# Minibinder mutations against a YbjN domain-containing protein

Target, a YbjN domain-containing protein from Gloeobacterales: MTTHAGSVSSEELQLSTHREEVEAVIDSLAVEGSVRFTQLPESDQGLMWIFKYGTVRVFVVMSGETDDDTLTIWAPVLKLPVAPDKSTALFEQLLRSNWLETWEARFCLREDEVALHTMRTLDSIDPAEISRAITIVATLADEYDEVLIEQFGGGAP

Starting binder, 63 residues: EIVEEFEAQFRKDDGTLVWVPATIYRDEDGPLYFVEVDNDDPDIDLTEEEEEDAVEMVERILR

Predicted structure:
């Protein structure tokens, strides 16, 4: 006969926190290490991780551990400006790529950078979805960064 | 001068992963910065070479 532990709160029913799930993915991807910041201006409970994957830098932000908190992941791939006569073609290609080539992620503009980006709430998220989100941003950004700069110019982020 | 405190995850020579407290100091107007790691916690116990490697790792990530 197997005896189980007593009842726990809904947050404690998880075998691991979302923080631990994020860190497990980063550990597998960030062969050269990572950094973690805990004192975020917008969130007292938030965390930001930064790591390098291939040629890109990947940012992961978790605003907290509740269902209404968010997981946001992005990786810059190109620094603007590009030549004015290439700008429209660049943005059109990014939008077309978002249709079927970026899966859960999308190309976005953030400040003066093009970045691969995804964001969702933590509501109902599971470890496989966390792993997928971080991995797809890291791998697609690494695949696209040099290609976009070669084709359209701009700077490395 | 801007000071930011954070943690670096570093793999020691024996293969273990540790979170090492670290601080980065930046000029407000430029790219000049330097990084320190805090090896005072006896549970962390980095060698001098590992401290240098941890600093280099952080610099590669944050440069």

The site centered on a target strand carrying S34, V35, R36 and F37, with I50, K52 and R57 on nearby strands, E23 and D27 on a helix, and E32 and G33 in a loop. The binder's first strand paired with it through backbone hydrogen bonds from E7 and Q9, while F6 lay against target V35 and F37. Binder W19 rested on target E23 and R36, and the binder's helix contributed M57, R60, I61 and L62.

All structures and outcomes here were computed, and none was measured in a lab. Each trial mutated the best design so far, called the baseline, and was compared with it.

## Trial 1

With F6H/E7I/A8L, predicted binding suffered severely. Binder F6 had covered target V35 and F37, E7 had formed a salt bridge with target R36, and A8 had only grazed the site. The variant could not be placed with confidence, so the damage could not be traced to any one of these strand mutations.

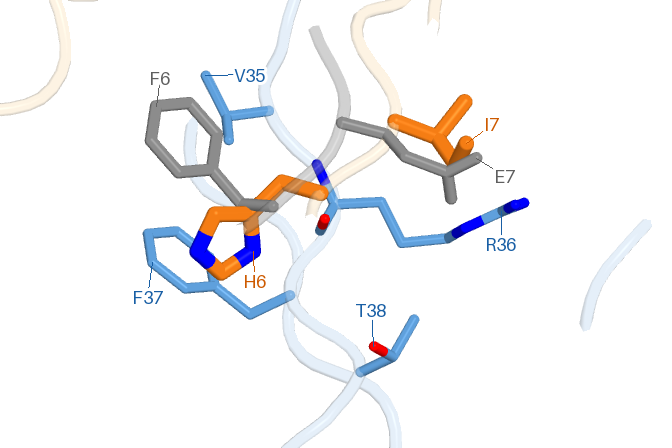
Binder E7I and F6H near target V35, R36 and F37, with old side chains gray, new ones orange and target residues blue. Here and below, any dashes link polar atoms that lie close in one sampled model; some don't hold up in repeat predictions, and the text doesn't count them.

## Trial 2

A8G/Q9E/M57N made the binder bind worse in the prediction. Binder Q9 had hydrogen-bonded to target D27; E9 bonded to S34 but put a negative charge beside that aspartate. N57 gave up methionine's packing on target E32 and G33, while G8 remained peripheral. Charge repulsion and lost packing were both plausible causes.

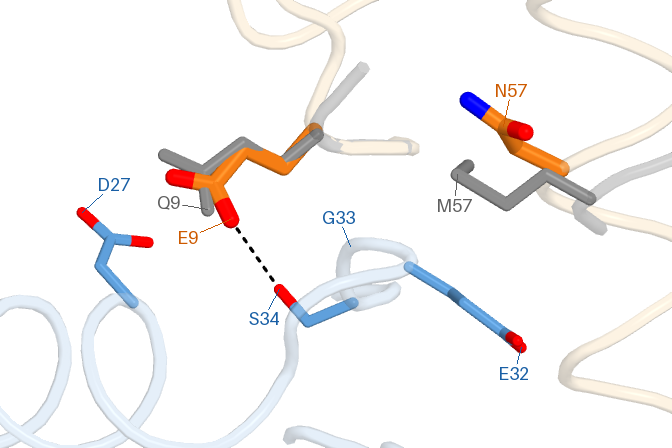
Binder Q9E and M57N with target D27, E32, G33 and S34.

## Trial 3

When F6Y/R60K was applied, predicted binding stayed about flat. Tyrosine kept an aromatic ring against target V35 and F37. On the binder's helix, K60 lost the salt bridge that R60 had made with target E32, suggesting that this bridge was dispensable. The starting design remained the baseline.

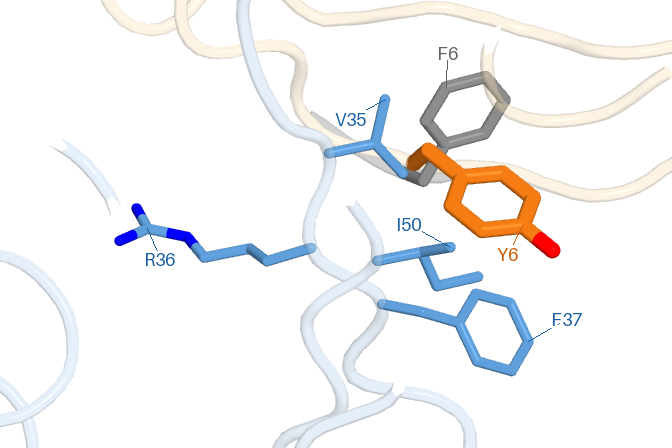
Binder F6Y with target V35, F37 and I50.

## Trial 4

Predicted binding by the F6K/L17N/L62V variant trailed the baseline by far. Binder K6 still lay on target V35 and F37, but brought a charge to a nonpolar patch, and the shorter V62 touched V35 instead of F37. Target D27 gained a hydrogen bond from binder N17 and a salt bridge from binder R11, which apparently did not compensate.

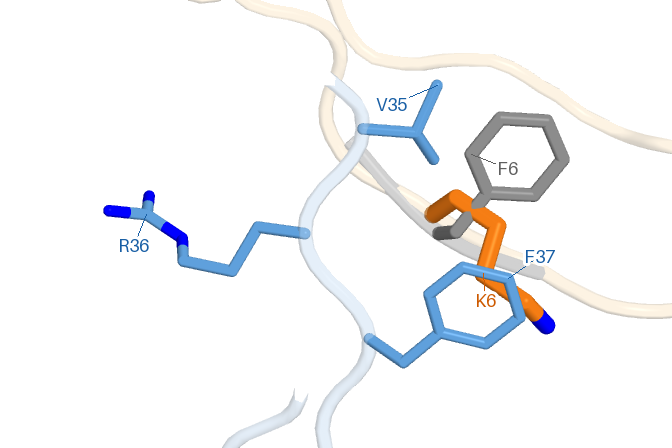
Binder F6K with target V35, R36 and F37.

## Trial 5

With L62E/R63M, modelled binding fell sharply. Binder E62 still reached target F37, but offered the ring a carboxylate in place of leucine, probably a poor exchange. M63 lost the terminal arginine's light touch on target R57, and the binder shifted on the target.

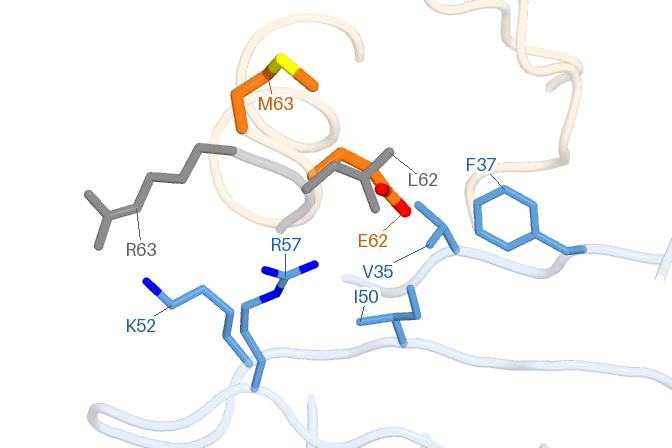
Binder L62E and R63M with target V35, F37, I50 and R57.

## Trial 6

I61L/L62A/R63E made the computed binding much weaker. Binder I61 had nestled against target S34, V35 and I50; leucine, the same size but branched differently, lay against S34, F51 and K52. A62 no longer reached target F37, and position 63 remained marginal. The helix end had seemingly lost its grip on the hydrophobic patch.

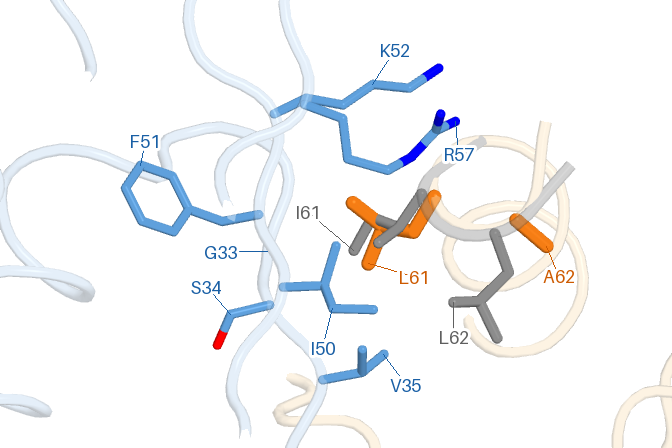
Binder I61L and L62A with target S34, V35, I50, F51 and K52.

## Trial 7

Once L17F/L62S was applied, predicted binding went down steeply. Binder F17 made fuller contact with target D27 than leucine had, but the small, polar S62 left target F37. Every replacement of L62 had now accompanied a large loss, which pointed to a need for hydrophobic bulk there, although none was tested alone.

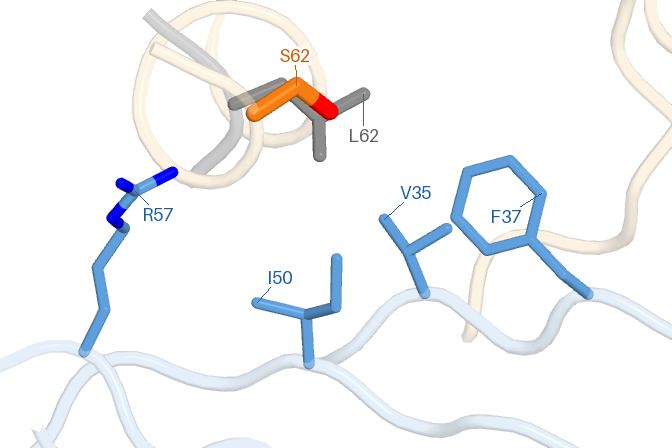
Binder L62S with target V35, F37, I50 and R57.

## Trial 8

Binding by the F6S/I61R variant was predicted to fall far short of the baseline. Both original binder residues had packed against target V35, from the strand and the helix respectively. No reliable arrangement emerged for the variant. Serine presumably covered too little of the patch, while arginine would have brought a charge into it, close to target K52 and R57.

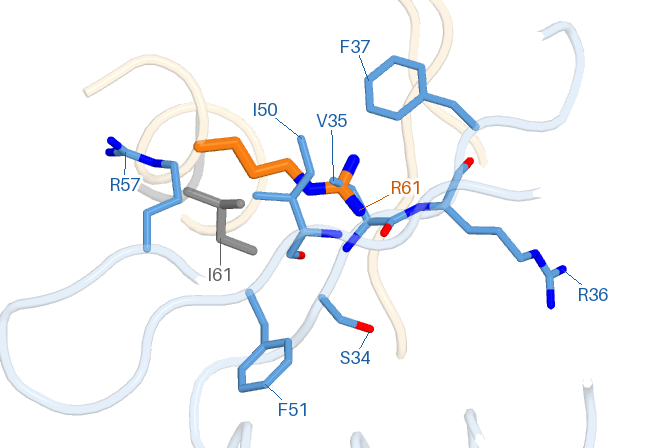
Binder I61R, with the variant laid onto the earlier design's pose, near target V35, F37, I50 and R57.

## Trial 9

With Q9R/D53S, predicted binding improved. Binder R9 turned glutamine's hydrogen bond with target D27 into a salt bridge, packed along D27 and S34, and preserved the backbone pairing with S34. Position 53 had no lasting target contact before or after, so the long, positive arginine was the likelier source of the gain. Both mutations entered the baseline.

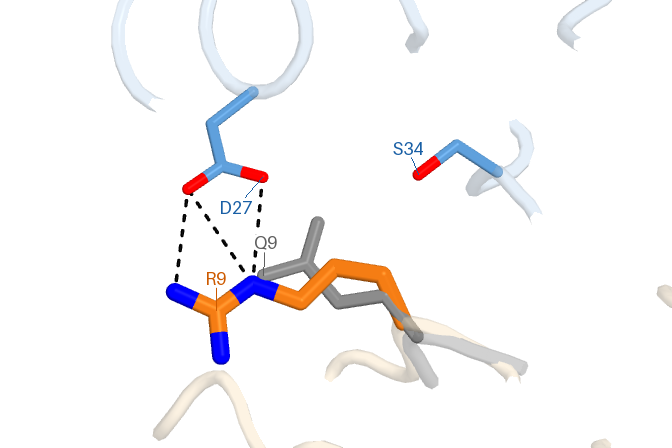
Binder Q9R with target D27 and S34.

## Trial 10

F6P/R9N/M57V made the binder bind far worse in the model. Binder N9 reduced the salt bridge with target D27 to a hydrogen bond. P6 and V57 kept their predecessors' target partners, but with smaller side chains. Proline also lacks a backbone NH and may have distorted the binder's pairing strand.

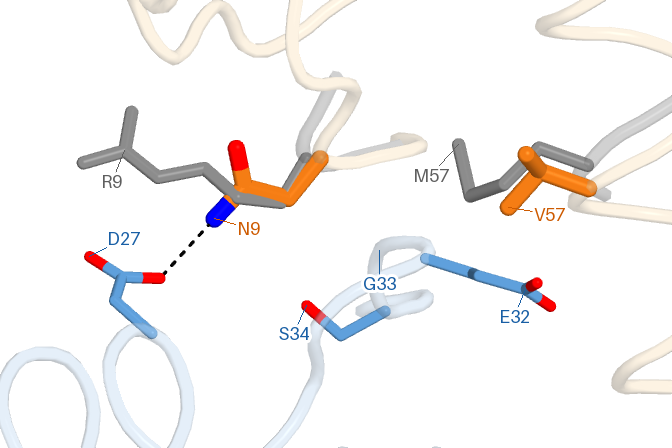
Binder R9N and M57V with target D27, E32, G33 and S34.

## Trial 11

When E7W/R9M/L17F was applied, computed binding dropped a long way. Binder W7 packed on target R36, and M9 on I26, D27 and S34, but both salt bridges were gone. F17 lay against target D27 as L17 did in this baseline. Nonpolar contact apparently could not replace charge pairing across this polar part of the site.

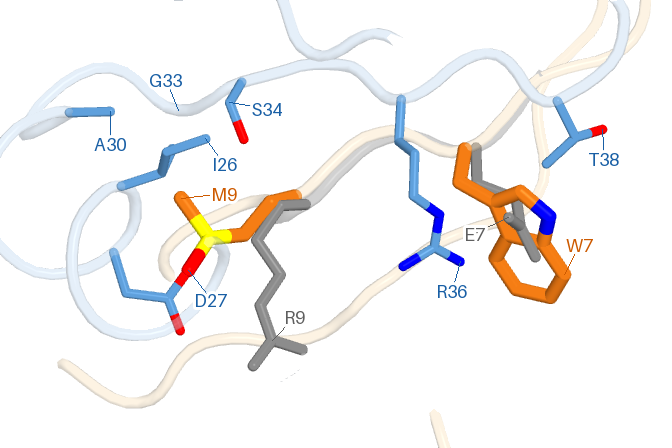
Binder R9M and E7W with target I26, D27, S34 and R36.

## Trial 12

Predicted binding by the E5I/E7Y variant resembled that of the baseline. Binder Y7 lost the salt bridge with target R36 but held the backbone hydrogen bond, and I5 gave up only a faint contact with target F37. The bridge at position 7 therefore looked dispensable, hinting that R9 had been the costlier loss in trial 11. Neither mutation was kept.

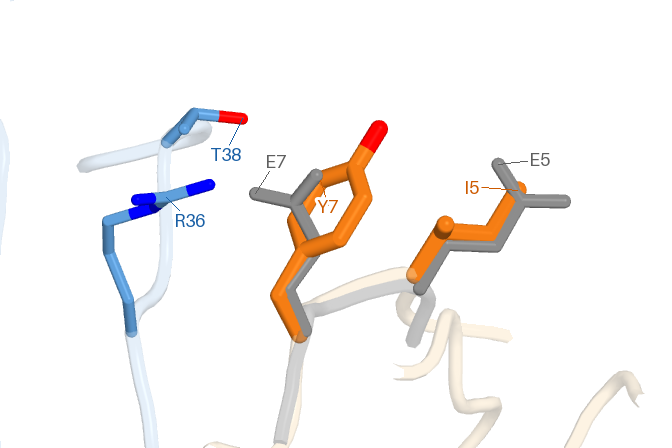
Binder E7Y and E5I with target R36 and T38.

## Trial 13

With E5P/F6L/P31G, modelled binding improved. Binder P5 packed against target Q39, whereas E5 had only brushed F37. L6 maintained nonpolar cover over target V35 and F37, and binder I24 now reached F37 too, perhaps because leucine left more room. G31 sat in a loop with no stable target contact. The credit could not be divided, and all three mutations joined the baseline.

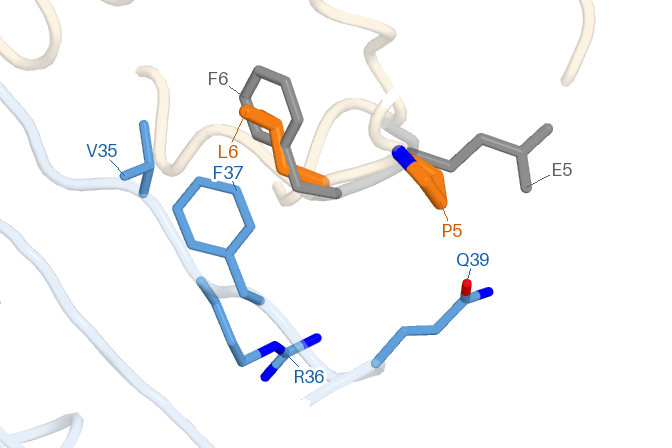
Binder F6L and E5P with target V35, F37 and Q39.

## Trial 14

I24V/T47S made no clear difference to predicted binding. The shorter V24, on the binder's second strand, lost touch with target F37, and binder P5 came away from target Q39. Loop position 47 stayed off the interface. Neither lost contact seemed essential, and the baseline was unchanged.

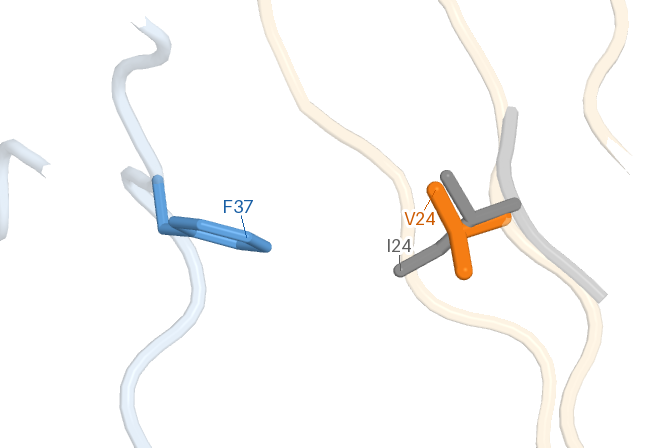
Binder I24V with target F37.

## Trial 15

After E4L/M57F/I61V was applied, predicted binding went down markedly. Binder F57 extended methionine's contacts from target E32 and G33 to S34 and V35. V61 kept V35 and I50 but lost S34, while position 4 remained peripheral. The rigid ring and shorter valine may have spoiled the seating of the helix, though the contacts alone did not explain so large a loss.

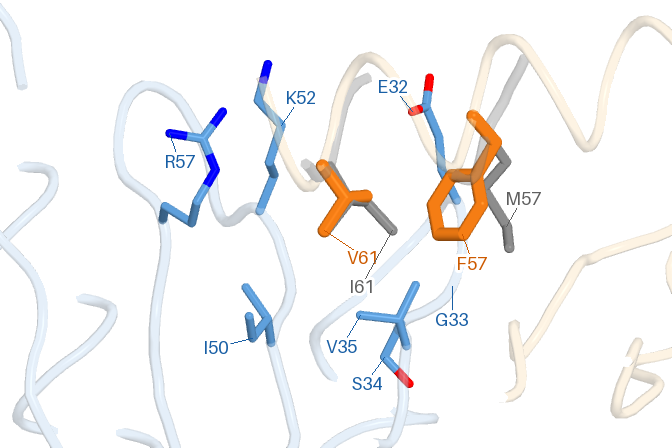
Binder I61V and M57F with target E32, G33, S34, V35 and I50.

## Trial 16

The A8K/I61M variant trailed the baseline in predicted binding. Binder M61 packed on target F37 and I50, but lost isoleucine's contacts with S34 and V35 and its backbone hydrogen bond to R57. Binder I24 also left F37, and K8 only skimmed the target. As with leucine and valine, a hydrophobic side chain did not reproduce isoleucine's contacts, suggesting that shape mattered.

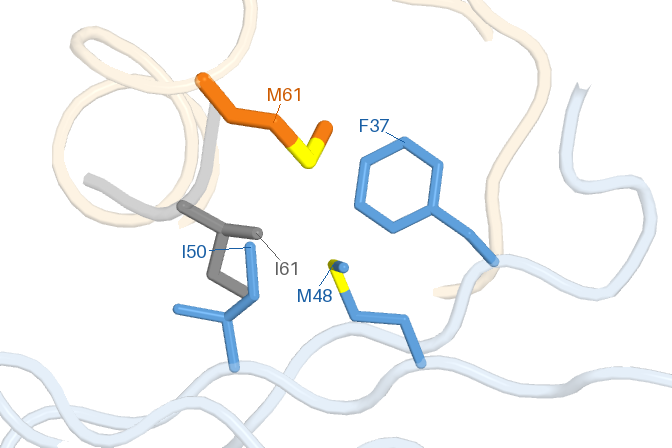
Binder I61M, with the old binder laid onto the new pose, near target F37, M48 and I50.

## Trial 17

With E7K/A8R/M57K, predicted binding suffered heavily. The mutations removed the binder's salt bridge to target R36 and its methionine against E32 and G33, and the variant's placement was too uncertain to read new contacts. Unlike the neutral Y7, K7 might have repelled R36, and the added positive charges might have disturbed the binder itself.

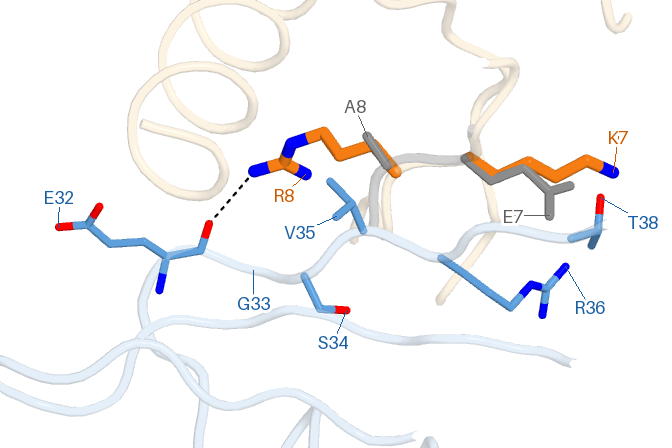
Binder E7K and A8R with target E32, G33, S34, V35 and R36.

## Trial 18

R9Y/R60N made the binder bind worse by prediction. Binder Y9 kept its backbone bond to target S34 and lay against D27, but could not form a salt bridge, and binder L17 lost its packing on D27. N60 hydrogen-bonded to target E32 and K52, which R60 only grazed in this baseline. Those bonds apparently did not offset losing R9.

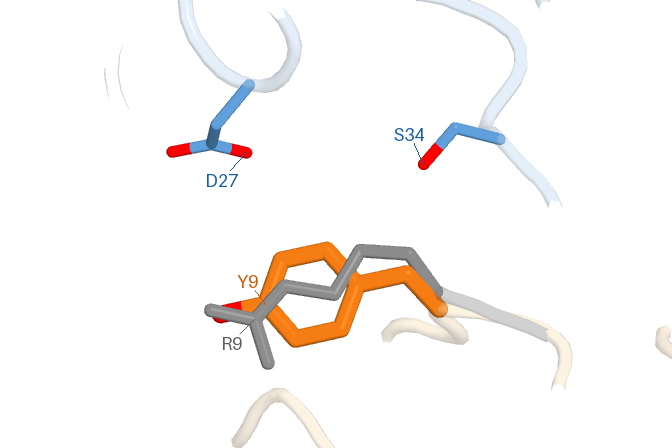
Binder R9Y with target D27 and S34.

## The best design and what the target wants

The best design came from trial 13. It carried E5P/F6L/Q9R/P31G/D53S, had a confidently modelled interface, and was predicted to bind far better than the start.

Final binder: EIVEPLEARFRKDDGTLVWVPATIYRDEDGGLYFVEVDNDDPDIDLTEEEEESAVEMVERILR

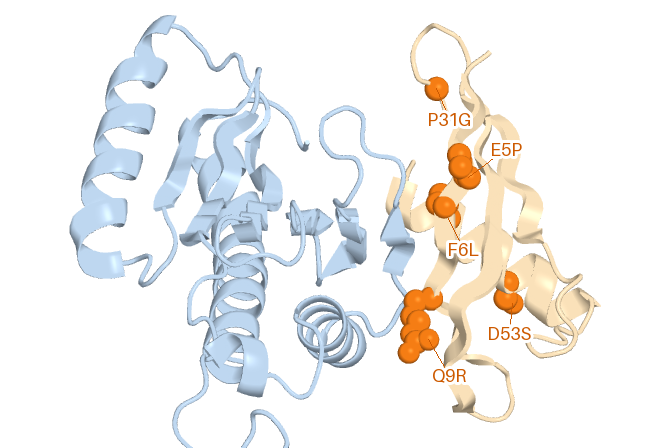
The final complex, with the target pale blue, the binder pale orange and side chains that differ from the start as orange spheres.

The predictions favored a binder strand paired with target S34 and R36 through the backbone at positions 9 and 7, with arginine at 9 to meet target D27. Position 7 tolerated glutamate or tyrosine, and the salt bridge from position 60 appeared optional. Binder W19 stayed against target E23 and R36 but was never varied.

Over the hydrophobic patch of target V35, F37 and I50, the predictions favored leucine or an aromatic such as phenylalanine or tyrosine at binder position 6, together with I61 and L62. Flexible M57 suited the neighboring target loop at E32 and G33.

Because mutations always came in groups, these single-position preferences remained inferences. The predictions argued against small or charged side chains on the patch, reshaping I61, and an acid facing D27. Extra contacts elsewhere did not rescue designs that had given up the hydrophobic fit or the arginine at 9.